# Designing a nanobody against trafficking protein particle complex subunit 6B

The target is an arthropod trafficking protein particle complex subunit 6B, or possibly one domain of it.

Target sequence: MADDILLDFLHMEYVQLIDDLKGTDNNDVSRQENVGFEVGFRFIEKYTREWNRFKEELEIIKFICKEFWSAIFGKQADTLRTNHQGIYVLIDNQFRFVLKLSDTQQFMNVIVKYLAFSCGLIRGALANLGIISIVTAEVLTPPSIKFQIQIQPQN

Starting nanobody: QVQLVESGGGSVQAGGSLRLSCAASGYTFSIYLMAWFRQAPGKGDERVAVIGTRSGGTNYADSVKGRFTISQDNAKNTVYLQMNSLKPEDTALYYCASVSSISPGTFKVNWGQGTQVTVSS

This is the structural model for those sequences.
Amino acid sequence: MADDILLDFLHMEYVQLIDDLKGTDNNDVSRQENVGFEVGFRFIEKYTREWNRFKEELEIIKFICKEFWSAIFGKQADTLRTNHQGIYVLIDNQFRFVLKLSDTQQFMNVIVKYLAFSCGLIRGALANLGIISIVTAEVLTPPSIKFQIQIQPQN
Amino acid sequence: QVQLVESGGGSVQAGGSLRLSCAASGYTFSIYLMAWFRQAPGKGDERVAVIGTRSGGTNYADSVKGRFTISQDNAKNTVYLQMNSLKPEDTALYYCASVSSISPGTFKVNWGQGTQVTVSS
Repeated sequence: MADDILLDFLHMEYVQLIDDLKGTDNNDVSRQENVGFEVGFRFIEKYTREWNRFKEELEIIKFICKEFWSAIFGKQADTLRTNHQGIYVLIDNQFRFVLKLSDTQQFMNVIVKYLAFSCGLIRGALANLGIISIVTAEVLTPPSIKFQIQIQPQN
Repeated sequence: QVQLVESGGGSVQAGGSLRLSCAASGYTFSIYLMAWFRQAPGKGDERVAVIGTRSGGTNYADSVKGRFTISQDNAKNTVYLQMNSLKPEDTALYYCASVSSISPGTFKVNWGQGTQVTVSS
């Protein structure tokens, strides 16, 4: 019951995000990173009720690529690479929004908002777990997107 | 601000070729994506070709595959659209757009003004 209510809440926020991405202009892109941060922070809390589940940094990043990504975007990320020194590269080859947009302005507006939101999403999830990060993104070939996650030293 | 300037448009007979350029100027931290679009008279905009500027990965509209090639010169922040085997239905205003970033997680779309391509029978 409680897990079902929380899942419904996250689902509602995701649907609202999709509508917001379609309706907002380019000047709201920094807001989209902040929205992503809040969503990622809240969403990972569902999983931190089992607090000892994540024992090391790589395990957390793998969870983000698999269960977290699937819950939000409908599928796992396609590739995870790491230098094992705090840099991770996550590649999503089938980002489901991009190629279905026919409107020129909608395509460009949605892609930048999605990039910002997804960067925030990762940063927020990591922040909830006490991990400071810098997250960047680029479009490789639509629908393929690359995210780079740089873990920062704890101050 | 990033400014995009298209050039290379003009008139050409069917079967001919043109090469369009889209030069980015102004300060930017990175350009991640450049794209060509076209607007034909009385029709909606069409996404023609896209290039991921760091990867070199490309994507094309079905209507231009095999005839158009998008490429880049990273040193000049310029992308090109080589248009071969041109048809009258390729007549349109061609314009470019970019996705750029100045800081992590922050992205902006920039639009060009366009260059006219006219293909006569």

The site spans a target helix (Phe107 to Cys119), a strand (Ile134 to Thr141) and adjoining loops. Numbering is sequential along each chain rather than following an antibody scheme.

Nothing here is measured: structures and binding effects are a prediction model's presumably reasonable guesses. Each trial edits the baseline, the best design so far. Edited residues always belong to the nanobody.

## Trial 1

What does p.Pro104Glu + p.Phe107Glu do? In CDR3, Pro104 rests on target Ile134 and Thr136, and Phe107 on target Val112, Leu115, Ala116, Cys119 and Ala137.

Prediction: Computed binding goes down sharply, and the nanobody cannot be placed reliably. Burying charges against this largely hydrophobic surface is probably costly, though either edit could be responsible.

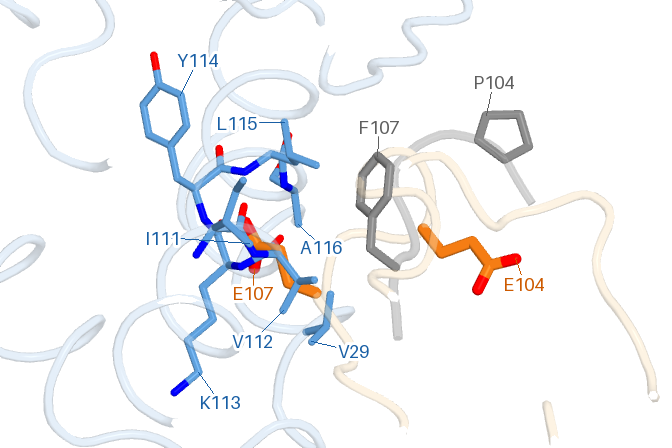
p.Pro104Glu + p.Phe107Glu overlaid on the baseline near target Val112, Leu115 and Ala116, with old side chains gray, new ones orange and target residues blue. Here and below, any dashes link polar atoms that lie close in one sampled model; some don't hold up in repeat predictions, and the text doesn't count them.

## Trial 2

How does p.Gly57Tyr fare? CDR2's Gly57 grazes target Leu140 and Thr141.

Prediction: Predicted affinity falls steeply, with no dependable binding arrangement. The loop may lack room for a side chain, or need glycine's backbone freedom.

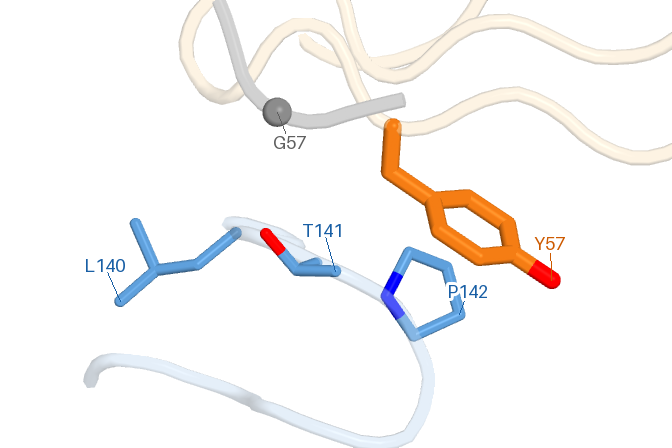
p.Gly57Tyr beside target Leu140, Thr141 and Pro142.

## Trial 3

What follows from p.Gly52Phe + p.Phe107Val? CDR2's Gly52 brushes target Val139 and Leu140, while the nanobody's Phe107 bridges the target's helix and strand.

Prediction: The pair is strongly disfavored by the calculation, and its placement is uncertain. A ring at 52 may crowd the strand, while valine may underfill the space at 107.

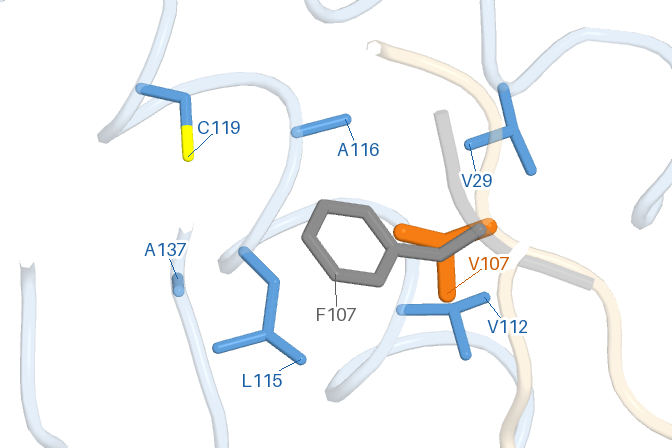
p.Phe107Val overlaid on the baseline near target Val112, Leu115 and Ala137.

## Trial 4

What is the effect of p.Arg54Thr + p.Ala97Asn? CDR2's Arg54 forms a salt bridge with target Glu138, and CDR3's Ala97 sits against target Met108.

Prediction: These edits are expected to reduce affinity greatly, and no reliable complex emerges. Threonine lacks arginine's reach and charge, and asparagine may be too large or polar beside methionine. Their effects cannot be separated.

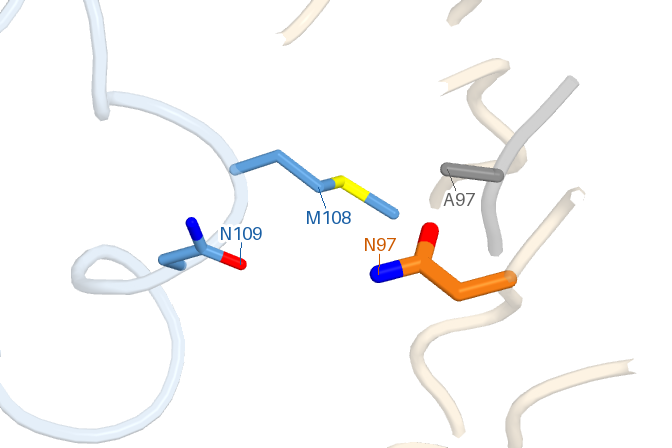
p.Ala97Asn near target Met108 and Asn109.

## Trial 5

What happens with p.Gly105Met? CDR3's Gly105 lightly touches target Glu33, Ala116, Cys119 and Val135.

Prediction: The edit is predicted to diminish binding severely, leaving the docking unresolved. With so many close neighbors, a side chain may push the loop away.

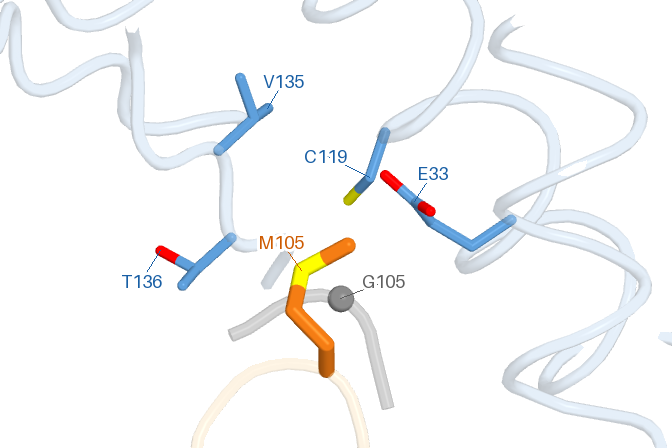
p.Gly105Met among target Glu33, Cys119 and Val135.

## Trial 6

How does p.Arg54Lys + p.Asn59Asp compare? Arg54 pairs with target Glu138, while Asn59, also in CDR2, skims target Leu99 and Pro142.

Prediction: Predicted affinity is essentially unchanged, and the baseline stays. Lys54 still contacts Glu138, without the salt bridge, and Asp59 settles against Pro142. Framework Phe37 and Asp45 reach target Gln105, and Arg47 hydrogen-bonds to the backbone of target Ser102. These gains may offset the loss, or the bridge may matter little.

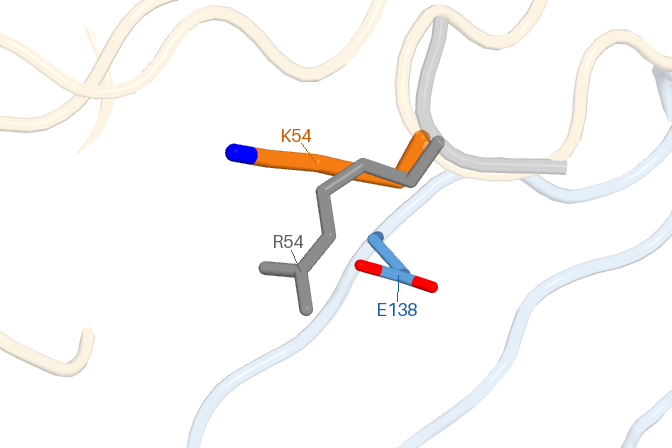
p.Arg54Lys beside target Glu138.

## Trial 7

What about p.Gly57Ser? The glycine has only glancing contact with target Leu140 and Thr141.

Prediction: Computed binding goes down markedly, with no trustworthy placement. Since small serine fares poorly, as tyrosine does, the loop probably needs glycine itself.

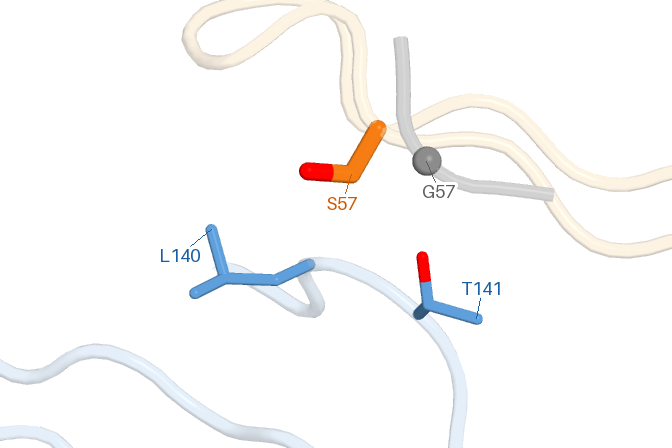
p.Gly57Ser near target Leu140 and Thr141.

## Trial 8

What does p.Tyr32Leu + p.Gly52Arg bring? CDR1's Tyr32 lies against target Glu138, and Gly52 just reaches target Val139 and Leu140.

Prediction: Predicted affinity falls a long way, and the complex is poorly defined. Both variants with bulk at 52 fare badly, suggesting crowding, but each carries a second edit.

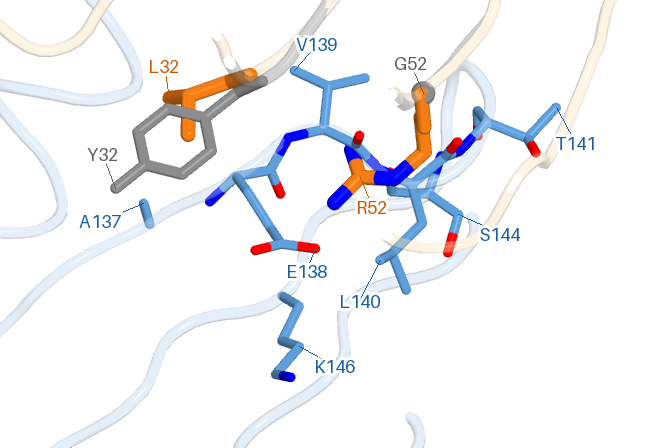
p.Tyr32Leu + p.Gly52Arg overlaid on the baseline along target Ala137 to Thr141.

## Trial 9

How does p.Gly57Ser + p.Val109Thr perform? Gly57 borders target Leu140 and Thr141, while CDR3's Val109 nestles against target Met108 and Val112.

Prediction: The calculation strongly disfavors this pair and finds no convincing fit. Ser57 alone already has that effect, so this says little about Thr109.

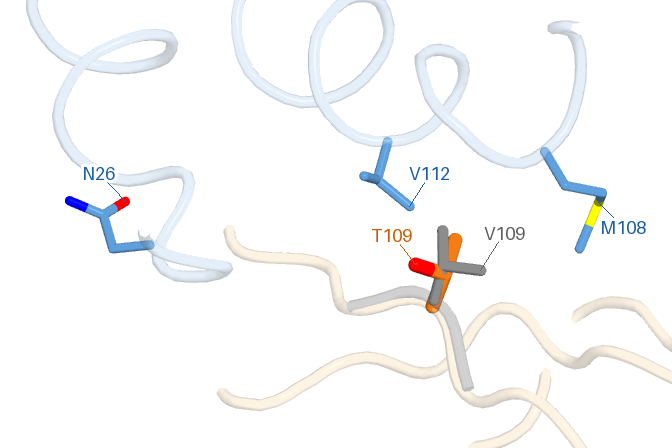
p.Val109Thr near target Met108 and Val112.

## Trial 10

What comes of p.Leu33Gly + p.Ser55Tyr? CDR1's Leu33 contacts target Val139. CDR2's Ser55 touches target Leu140 and hydrogen-bonds to its backbone.

Prediction: The combination is expected to reduce affinity substantially, and its position on the target is unclear. Glycine removes a hydrophobic side chain, and tyrosine is probably too long to reproduce serine's bond. Either could explain the result.

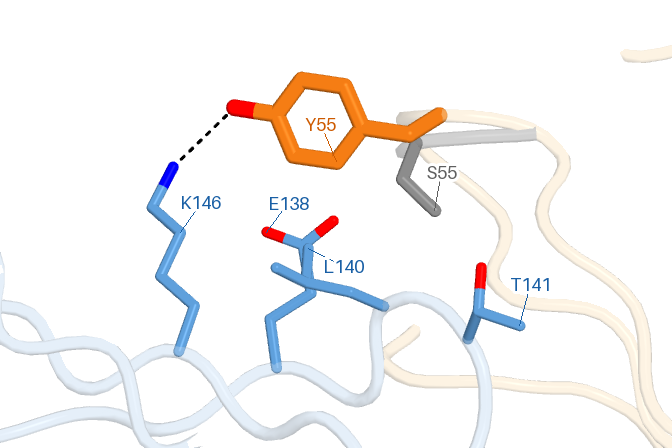
p.Ser55Tyr near target Glu138, Leu140 and Thr141.

## Trial 11

What does p.Met34Val + p.Phe107Tyr change? CDR1's Met34 has no persistent target contact. The nanobody's Phe107 lies against target Val112, Leu115, Ala116, Cys119 and Ala137.

Prediction: Predicted affinity rises, and this variant becomes the baseline. Tyr107 keeps those contacts except Cys119 and adds a hydrogen bond to the Ala137 backbone. Val34 also stays off the target, and Pro104 loses target Thr136. A ring that both packs and hydrogen-bonds plausibly explains the gain, although Val34 could contribute indirectly.

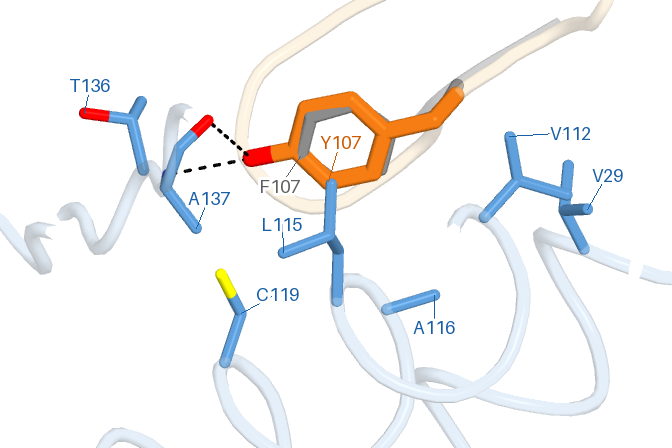
p.Phe107Tyr among target Val112, Leu115, Ala116 and Ala137.

## Trial 12

What results from p.Gly105Asp? In this baseline, Gly105 shares a backbone-to-backbone hydrogen bond with target Val135.

Prediction: Computed binding goes down steeply, without a reliable docking. Repulsion from target Glu33 is possible, but uncharged methionine is also disfavored, so lack of room is the simpler inference.

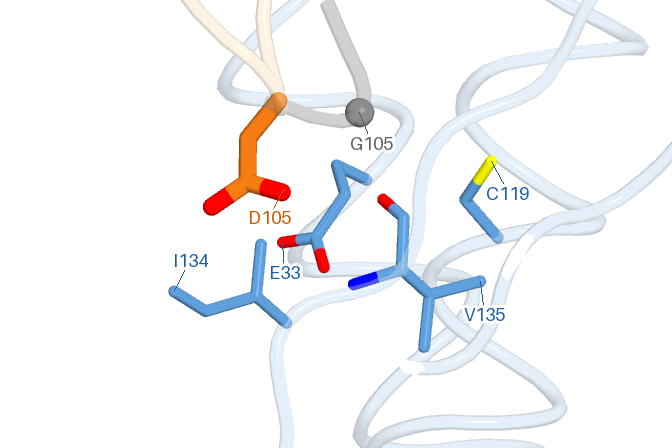
p.Gly105Asp near target Glu33, Cys119 and Val135.

## Trial 13

How does p.Arg54Tyr turn out? Arg54 leans on target Glu138 and forms a salt bridge with it.

Prediction: The edit is predicted to diminish binding greatly, and the placement becomes doubtful. The lysine variant manages without the bridge, so a long, flexible, positive side chain may matter more than that particular bond.

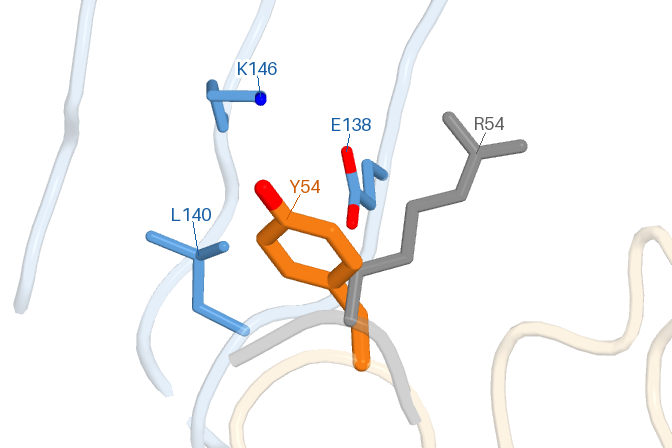
p.Arg54Tyr near target Glu138, Leu140 and Lys146.

## Trial 14

What is the effect of p.Tyr32Gln? Tyr32 rests against target Glu138.

Prediction: This edit is expected to enhance affinity and joins the baseline. Gln32 retains the Glu138 contact and hydrogen-bonds to the backbones of target Ala137 and Val139. Its amide probably suits the strand's exposed backbone, an option leucine lacks. Framework Phe37 and Asp45 engage target Gln105, and Pro104 regains target Thr136, while Arg54's salt bridge disappears.

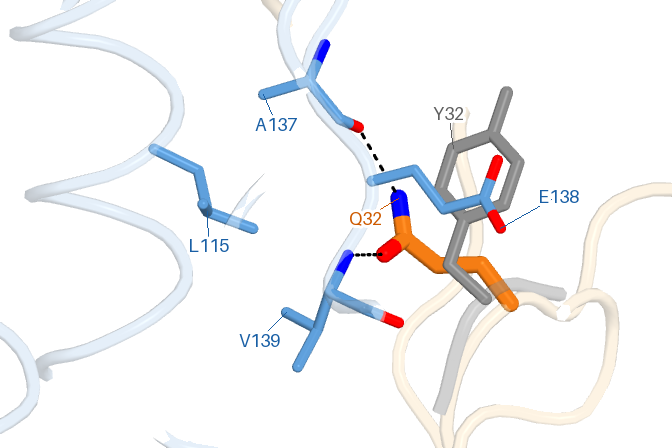
p.Tyr32Gln beside target Ala137, Glu138 and Val139.

## Trial 15

What follows from p.Leu33Tyr + p.Ser55Ala? Leu33 now touches the target's Phe107 and Val139, and Ser55 contacts target Leu140 and hydrogen-bonds to its backbone.

Prediction: Predicted affinity falls sharply, so the baseline stays. Tyr33 adds contacts with target Met108 and Pro142, but Ala55 loses the hydrogen bond and only brushes target Glu138 and Leu140. Framework bonds to the backbones of target Ser102 and Gln105 vanish, though Asp45 bonds to Gln105's side chain instead. The lost bonds may outweigh the added packing, but neither edit is tested alone.

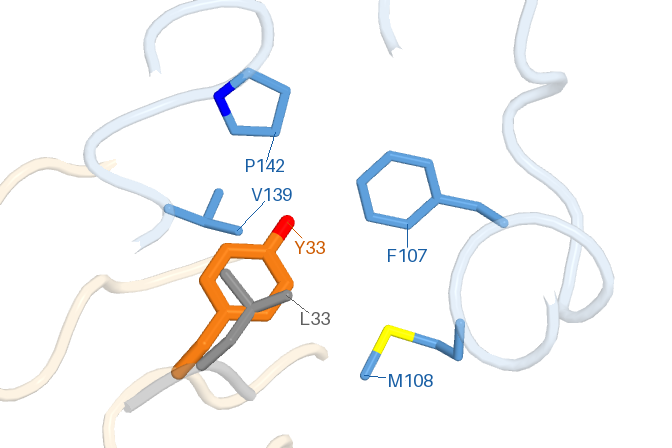
p.Leu33Tyr near target Phe107, Met108, Val139 and Pro142.

## The resulting design

The best design carries p.Tyr32Gln + p.Met34Val + p.Phe107Tyr. Its interface is modelled with confidence, and its predicted affinity is far above the starting nanobody's.

Final sequence: QVQLVESGGGSVQAGGSLRLSCAASGYTFSIQLVAWFRQAPGKGDERVAVIGTRSGGTNYADSVKGRFTISQDNAKNTVYLQMNSLKPEDTALYYCASVSSISPGTYKVNWGQGTQVTVSS

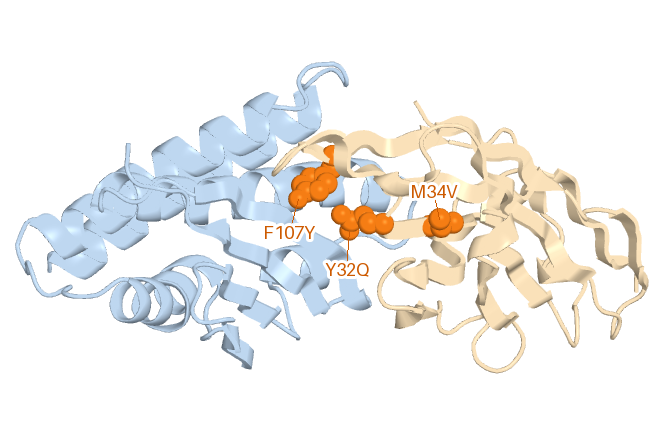
The final complex, with the target pale blue, the nanobody pale orange and side chains that differ from the start as orange spheres.

## What this target wants from a binder

Along the target strand, the predictions favor hydrogen bonds to the backbone: nanobody Gln32 to Ala137 and Val139, Tyr107 to Ala137, Ser55 to Leu140, and Gly105 to Val135.

Against the helix, they favor hydrophobic packing, with the nanobody's aromatic ring at 107 joined by Ala97, Val99, Val109, Phe37 and Trp111. Nanobody Leu33 covers target Phe107 and Val139, and Pro104 covers target Ile134 and Thr136. Framework Asp45, Arg47 and Tyr95 hydrogen-bond to the target loop from Ser102 to Gln105, although these three are never varied.

The calculations also favor keeping glycine at nanobody positions 57 and 105, and a long, positive side chain at 54. They argue against tyrosine at 54 and, on weaker evidence from paired edits, against bulk at 52, charge at 104 or 107, a small side chain at 107, and replacing Leu33 or Ser55.